Mutations in a minibinder against 3-oxoacyl-[acyl-carrier-protein] reductase

The target is 3-oxoacyl-[acyl-carrier-protein] reductase from the Terrabacteria group: MRKQEYGKIVNISSTSSWGNMGQANYSAAKTGVIGLTRTLAKENGAKNITVNAIAPGQIDTDMTRNIPENIKMMGIMLTPAGRMGNPSEVASVVSFLASDDSSFVNGECISVSGGFLMP

The starting binder is: PIEEILKQAEPELPEMDPDDAELLKAILKALAKRPNVKGHILIIIFEDSIVIIKLGKDWTIRVRKRN

Predicted starting complex, target first:
């Protein structure tokens, strides 16, 4: 990253249990990612490196398509947008954080969740 | 070209959680469409893996396990 190239670090909170994600698990994963993100942002702030995070909500993946419909509906009911998100919707935010369009965004966590766990 | 990028990434995907791999493919597609990402080194940190992408003239994609 030091050879006149710009560096971008994007931390993504756990996706390993999207189908089983509860509010407590979501909050815990988000909190851990925020701590790491802030530490890395401070360590790299003078080096043309930004460090940010994404906290995805309930995302429609091959894994979540196989869970029972009533469990999926529970997650949707907890999501003000009234639906699951698509991987492409998370990816768009990651691509923004990877680009020069976000050059002054540093040490932030963006929930891409349809409002699933609003503080 | 996105097809060549995805072909480069495919050998790395089995080391990843399947949900993370699906998301990574979506991220690569989004990056391929975005005009102002060239010249960056992008590090994506998942729970169990780290993805290092060099976004030069030719992309390089490497995956390492975190734990």
């Amino acid at each position: 990253m030091r050879k006149q190239e710009y560096g971008k670090i994007v931390n993504i909170s756990s996706t390993s249990s999207w189908g089983n994600m509860g509010q407590a698990n979501y909050s815990a994963a988000k909190t851990g990612v925020i701590g790491l993100t802030r530490t890395l942002a401070k360590e790299n702030g003078a080096k043309n490196i930004t460090v940010n995070a994404i906290a995805p909500g309930q995302i429609d993946t091959d894994m979540t398509r196989n869970i029972p419909e009533n469990i999926k509906m529970m997650g949707i009911m907890l999501t003000p947008a009234g639906r699951m998100g698509n991987p492409s919707e998370v990816a768009s935010v990651v691509s923004f954080l990877a680009s020069d369009d976000s050059s002054f965004v540093n040490g932030e966590c963006i929930s891409v969740s349809g409002g699933f766990l609003m503080p | 070209p996105i097809e060549e990028i995805l072909k480069q990434a495919e050998p790395e995907l089995p080391e990843m959680d399947p949900d993370d791999a699906e998301l990574l493919k979506a991220i690569l597609k989004a990056l391929a469409k975005r005009p102002n990402v060239k010249g960056h080194i992008l590090i994506i940190i998942f729970e169990d893996s780290i993805v290092i992408i060099k976004l030069g003239k030719d992309w390089t994609i490497r995956v390492r396990k975190r734990n």

All structures and binding outcomes here are computed, and none has been tested experimentally.

1. Alanine in place of His40 and arginine in place of Ile45, both in the binder's first strand, are predicted to strengthen binding, and both are kept. Arg45 preserves the backbone pairing with target Val10 and Ile12 and adds a hydrogen bond to Asn11, whose amide suits a polar neighbour. Ala40 gives up histidine's hydrogen bonds to target Ala98 and Asp100, so the arginine is the likelier contributor.

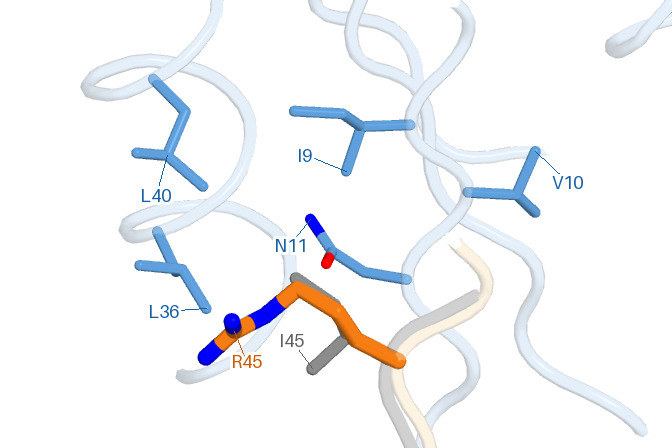
Arginine in place of Ile45 near target Ile9, Val10 and Asn11, with the old side chain gray, the new one orange and target residues blue. Each close-up shows one of several predicted models, with close polar atoms joined by dashes; some don't hold up in repeat predictions, and the text doesn't count them.

2. Phenylalanine in place of both Asp19, in the second helix, and strand residue Leu42 makes a poorer predicted binder than the best design so far. Phe42 reaches additional target residues, Val10 and Val94, but Phe19 cannot make aspartate's hydrogen bond to target Thr61. Two backbone hydrogen bonds from binder residues 36 and 37 also disappear, perhaps outweighing the extra packing.

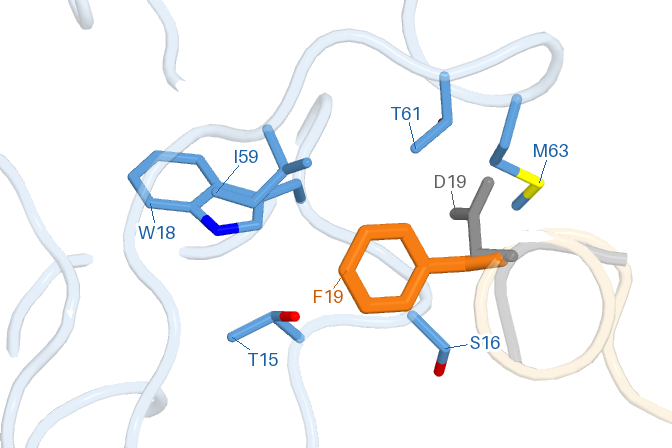
Phenylalanine in place of Asp19, with target Ile59, Thr61 and Met63.

3. With glutamate in place of helical Ala26 and threonine in place of strand residue Ile43, the design is superior by the score, and both carry forward. Glu26 extends alanine's contact with target Pro87 to Ser88. Thr43, β-branched like isoleucine, retains the backbone pairing and the packing on target Ile9. Binder Leu23 also picks up target Ala91, so a snugger helix may explain the gain.

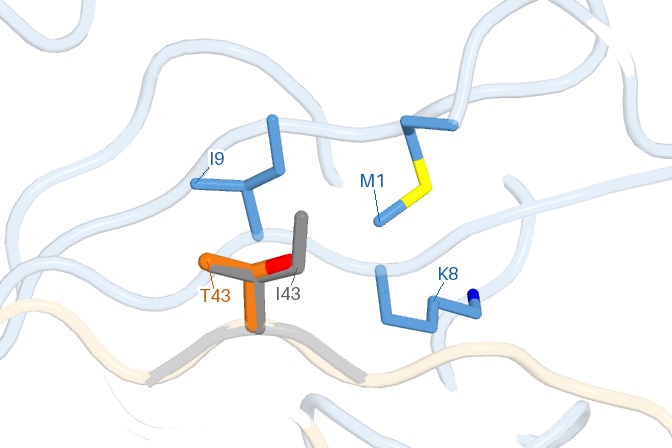
Threonine in place of Ile43, with target Met1, Lys8 and Ile9.

4. Glycine in place of Asn36, lysine in place of Ala40 and threonine in place of Arg62 are together expected to enhance affinity, giving a new best design so far. Lys40 plausibly helps most: alanine touched only target Tyr6, whereas lysine also lies along Lys8 and Ser99 and forms a salt bridge with Asp100. In the preceding loop, Gly36 loses a hydrogen bond to target Asp101 but keeps its backbone bond to Asp100. Position 62, in the third strand, has no persistent target contact before or after.

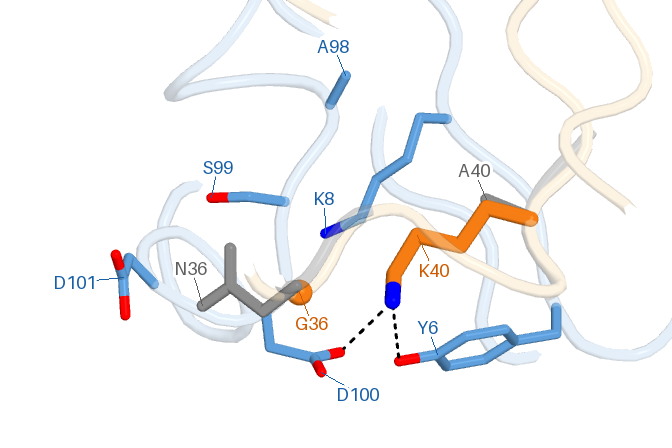
Lysine in place of Ala40 and glycine in place of Asn36, with target Tyr6, Lys8, Asp100 and Asp101.

5. Leucine in place of Pro18, aspartate in place of Glu26 and glutamate in place of Phe46 are predicted to diminish binding sharply. The binder shifts to a different pose. Leu18, early in the helix, only grazes target Met63, where proline packed. Asp26 hydrogen-bonds to the backbone of target Asp62 but sits near its like charge. Just past the strand, Glu46 abandons phenylalanine's hydrophobic contact with target Ile12.

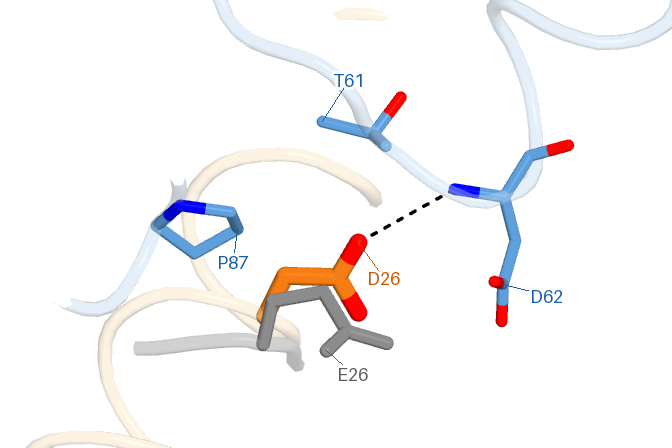
Aspartate in place of Glu26 near target Thr61, Asp62 and Pro87, with the old binder laid onto the new pose.

6. Proline in place of Glu47 and glutamate in place of Asp58, both in loops, leave predicted binding essentially unchanged and are not adopted. Pro47 still rests against target Ser14 without glutamate's hydrogen bond, which suggests that bond is dispensable. Neither residue at 58 engages the target consistently.

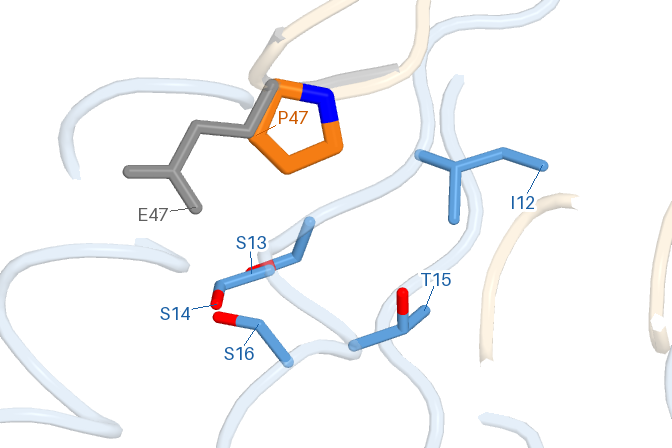
Proline in place of Glu47, beside target Ser14 and Ser16.

7. Asparagine in place of Leu23 and valine in place of Leu42 are expected to reduce affinity. From the helix, Leu23 covers a hydrophobic patch of target Ile12, Val90 and Ala91; polar asparagine leaves it and merely brushes Thr15 and Pro87. On the strand, the shorter Val42 keeps target Ala98 but loses Lys8. Both probably loosen the packing.

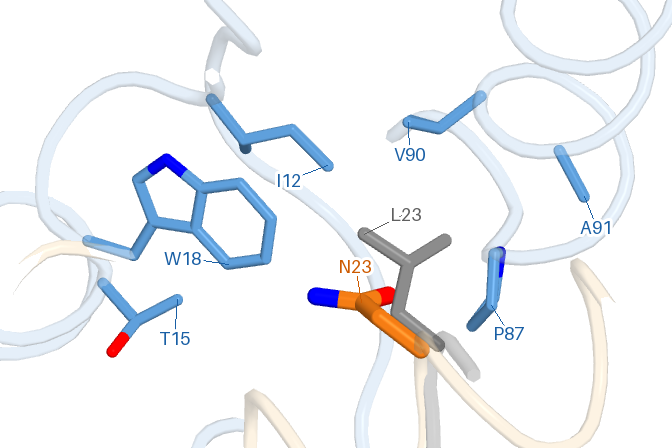
Asparagine in place of Leu23, with target Ile12, Pro87, Val90 and Ala91.

8. This round puts glutamine in place of Arg34, lysine in place of Val37 and phenylalanine in place of Lys40, and the result is inferior by the score. Both salt bridges go, binder 34 to target Asp101 and binder 40 to target Asp100. Gln34 hydrogen-bonds to target Ser95 and Phe40 packs on Tyr6 through Lys8, apparently without compensating. In the loop, Lys37 also forfeits valine's packing on target Ala98 and Ser99.

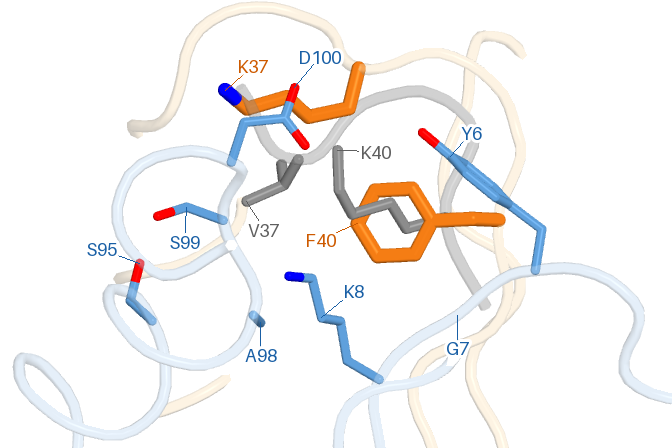
Phenylalanine in place of Lys40 and lysine in place of Val37, with target Tyr6, Ala98, Ser99 and Asp100.

9. Asparagine in place of Asp17 and phenylalanine in place of Val37, both loop mutations, are predicted to weaken binding. Residue 17 hardly reaches the target either way, and Phe37 keeps valine's partners, target Ala98 and Ser99. The ring may displace its loop, since binder Gly36 loses its bond to target Asp100 and binder Arg34 leaves Phe96, though new contacts elsewhere cloud the explanation.

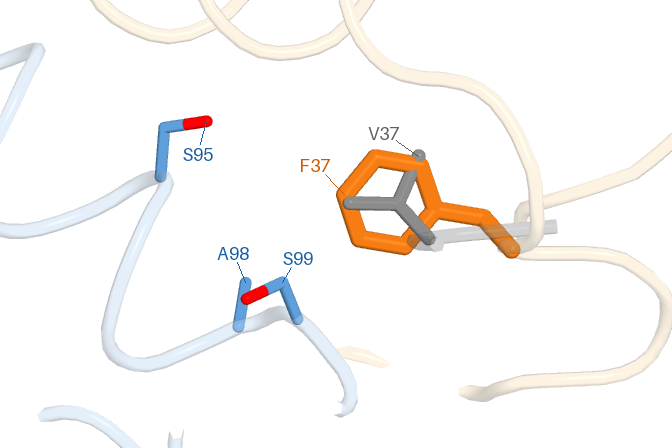
Phenylalanine in place of Val37, with target Ser95, Ala98 and Ser99.

10. A helix with leucine in place of Glu26 and methionine in place of Leu31 gives a poorer predicted binder. Met31 adds target Ala98 to leucine's contact with Ser95, while Leu26 keeps Pro87 but drops Ser88. The helix's first turns lose packing on target Thr15, Thr61 and Met63, hinting that it seats less well.

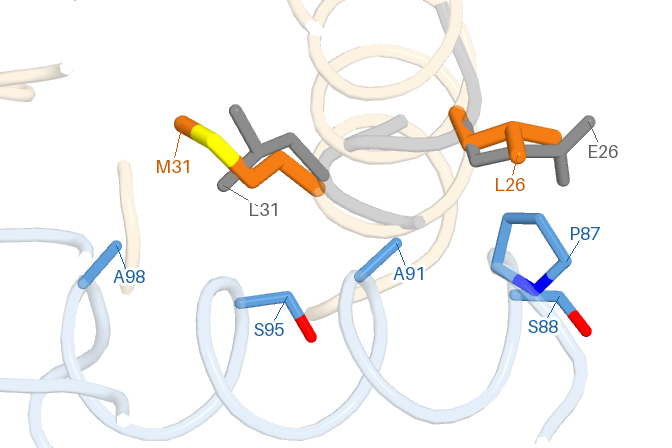
Leucine in place of Glu26 and methionine in place of Leu31, with target Pro87, Ser88, Ser95 and Ala98.

11. Alanine in place of Glu26, arginine in place of Lys40 and glutamate in place of Thr43 prove inferior by the score. Arg40 keeps the salt bridge to target Asp100 but not the packing on Lys8 and Ser99, so charge alone may not suffice. Ala26 loses target Ser88, and Glu43, still paired through its backbone, trades target Ile9 for Met1.

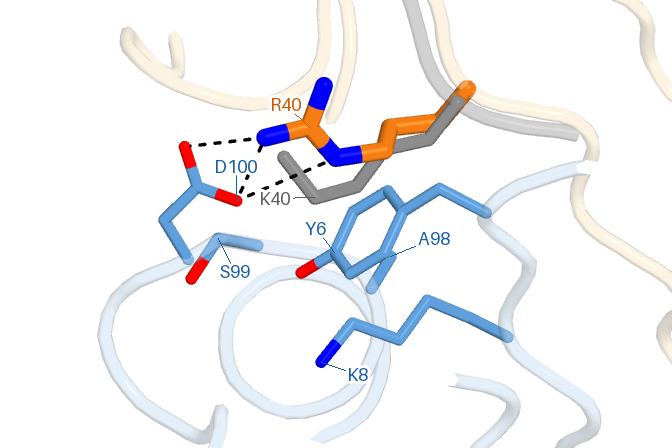
Arginine in place of Lys40, with target Tyr6, Lys8, Ser99 and Asp100.

12. Glutamate in place of Arg34, valine in place of Thr43 and proline in place of Glu47 are expected to reduce affinity greatly. The salt bridge to target Asp101 becomes a pairing of like charges, and Val43 loses the packing on target Ile9. Pro47 again forgoes the hydrogen bond to target Ser14, but was tolerated in round 6, making the other mutations likelier causes.

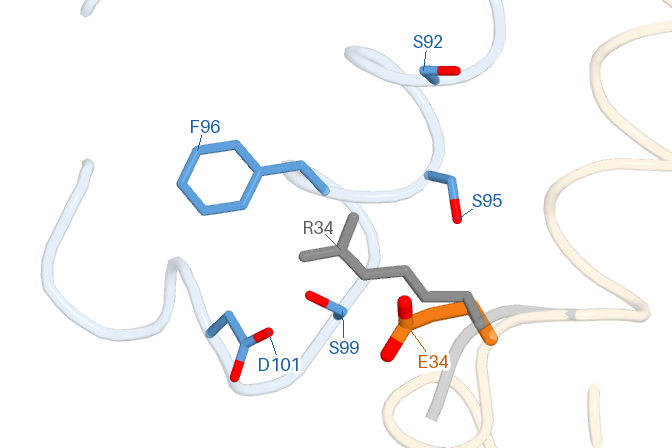
Glutamate in place of Arg34, with target Ser95, Phe96, Ser99 and Asp101.

13. Valine in place of Leu23 and isoleucine in place of Glu26 are predicted to diminish binding. Ile26 preserves the contacts with target Pro87 and Ser88, but Val23 touches Trp18 instead of the Ile12, Val90 and Ala91 patch. That patch seems to need leucine's reach, and two β-branched residues may also suit the helix poorly.

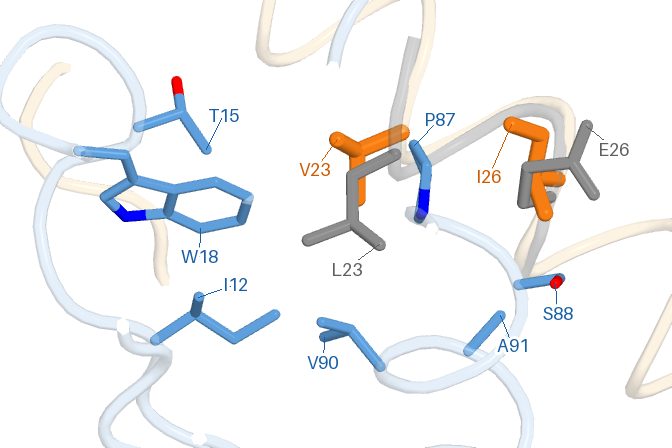
Valine in place of Leu23 and isoleucine in place of Glu26, with target Ile12, Trp18, Pro87 and Val90.

14. Valine in place of Ile44 and lysine in place of Phe46 yield a far poorer predicted binder. The complex cannot be modelled reliably, so the new contacts are unknown. Both original residues pack on target Ile12 from the end of the binder's strand, and shrinking one while charging the other plausibly removes a hydrophobic anchor.

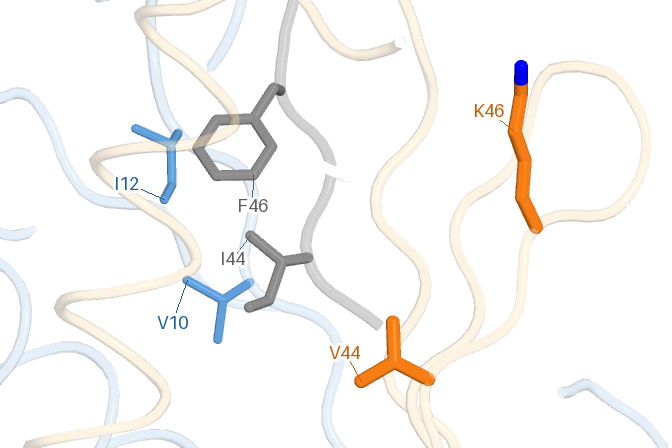
Valine in place of Ile44 and lysine in place of Phe46 near target Val10 and Ile12, with the variant laid onto the earlier design's pose.

15. Aspartate in place of Glu26, valine in place of Leu31 and methionine in place of Arg34 are predicted to weaken binding. Asp26 holds glutamate's contacts, so the cost may lie further along. Val31 falls short of target Ser95, and neutral Met34 exchanges Ser95, Phe96 and the Asp101 salt bridge for packing on Ala98.

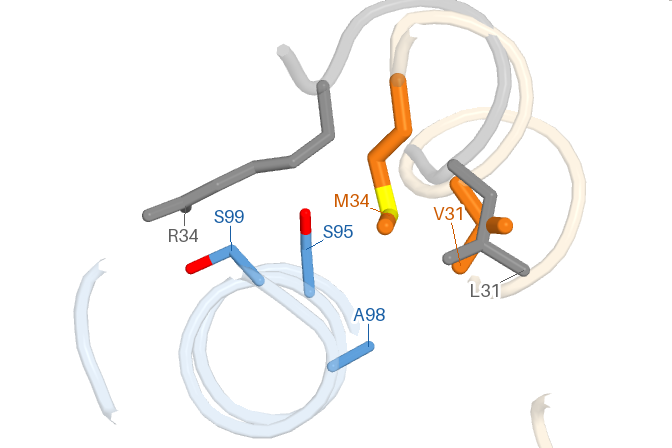
Methionine in place of Arg34 and valine in place of Leu31 near target Ser95, Ala98 and Ser99, with the old binder laid onto the new pose.

16. With alanine in place of Glu26 and glutamate in place of Arg34, the design is inferior by the score. Ala26 again loses target Ser88, and Glu34 again faces the negative charge of target Asp101. The drop is smaller than in round 12, so the charge reversal probably does not explain all of that earlier loss.

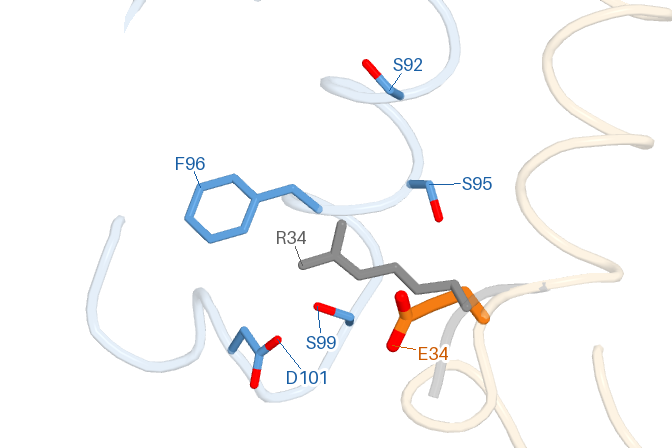
Glutamate in place of Arg34, with target Ser95, Ser99 and Asp101.

The best design overall comes from round 4 and carries Glu26, Gly36, Lys40, Thr43, Arg45 and Thr62. It is a far better predicted binder than the start, with a confidently modelled interface.

Its sequence is: PIEEILKQAEPELPEMDPDDAELLKEILKALAKRPGVKGKILTIRFEDSIVIIKLGKDWTITVRKRN

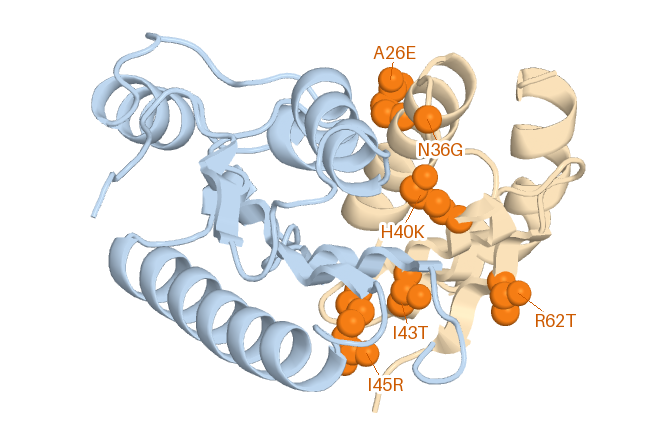
The final complex, with the target pale blue, the binder pale orange and the side chains that differ from the start as orange spheres.

The predictions favor a binder strand that pairs with the target backbone at Lys8, Val10 and Ile12, with Thr43 packing on target Ile9 and Arg45 hydrogen-bonding to Asn11. They favor hydrophobic cover for target Ile12 from Leu23, Ile44 and Phe46, and positive charges opposite target Asp100 and Asp101, from Lys40 and Arg34 respectively. Along the helix, Asp19 bonds to target Thr61, Glu26 spans Pro87 and Ser88, and Leu31 reaches Ser95, while Val37 and Leu42 flank target Ala98.

They disfavor a shorter or polar residue at binder position 23, a charge at 46, a neutral or acidic residue at 34, and extra bulk at 37. Positions 47 and 58 appear more forgiving. Because every round combines mutations, each of these single-residue preferences remains an inference.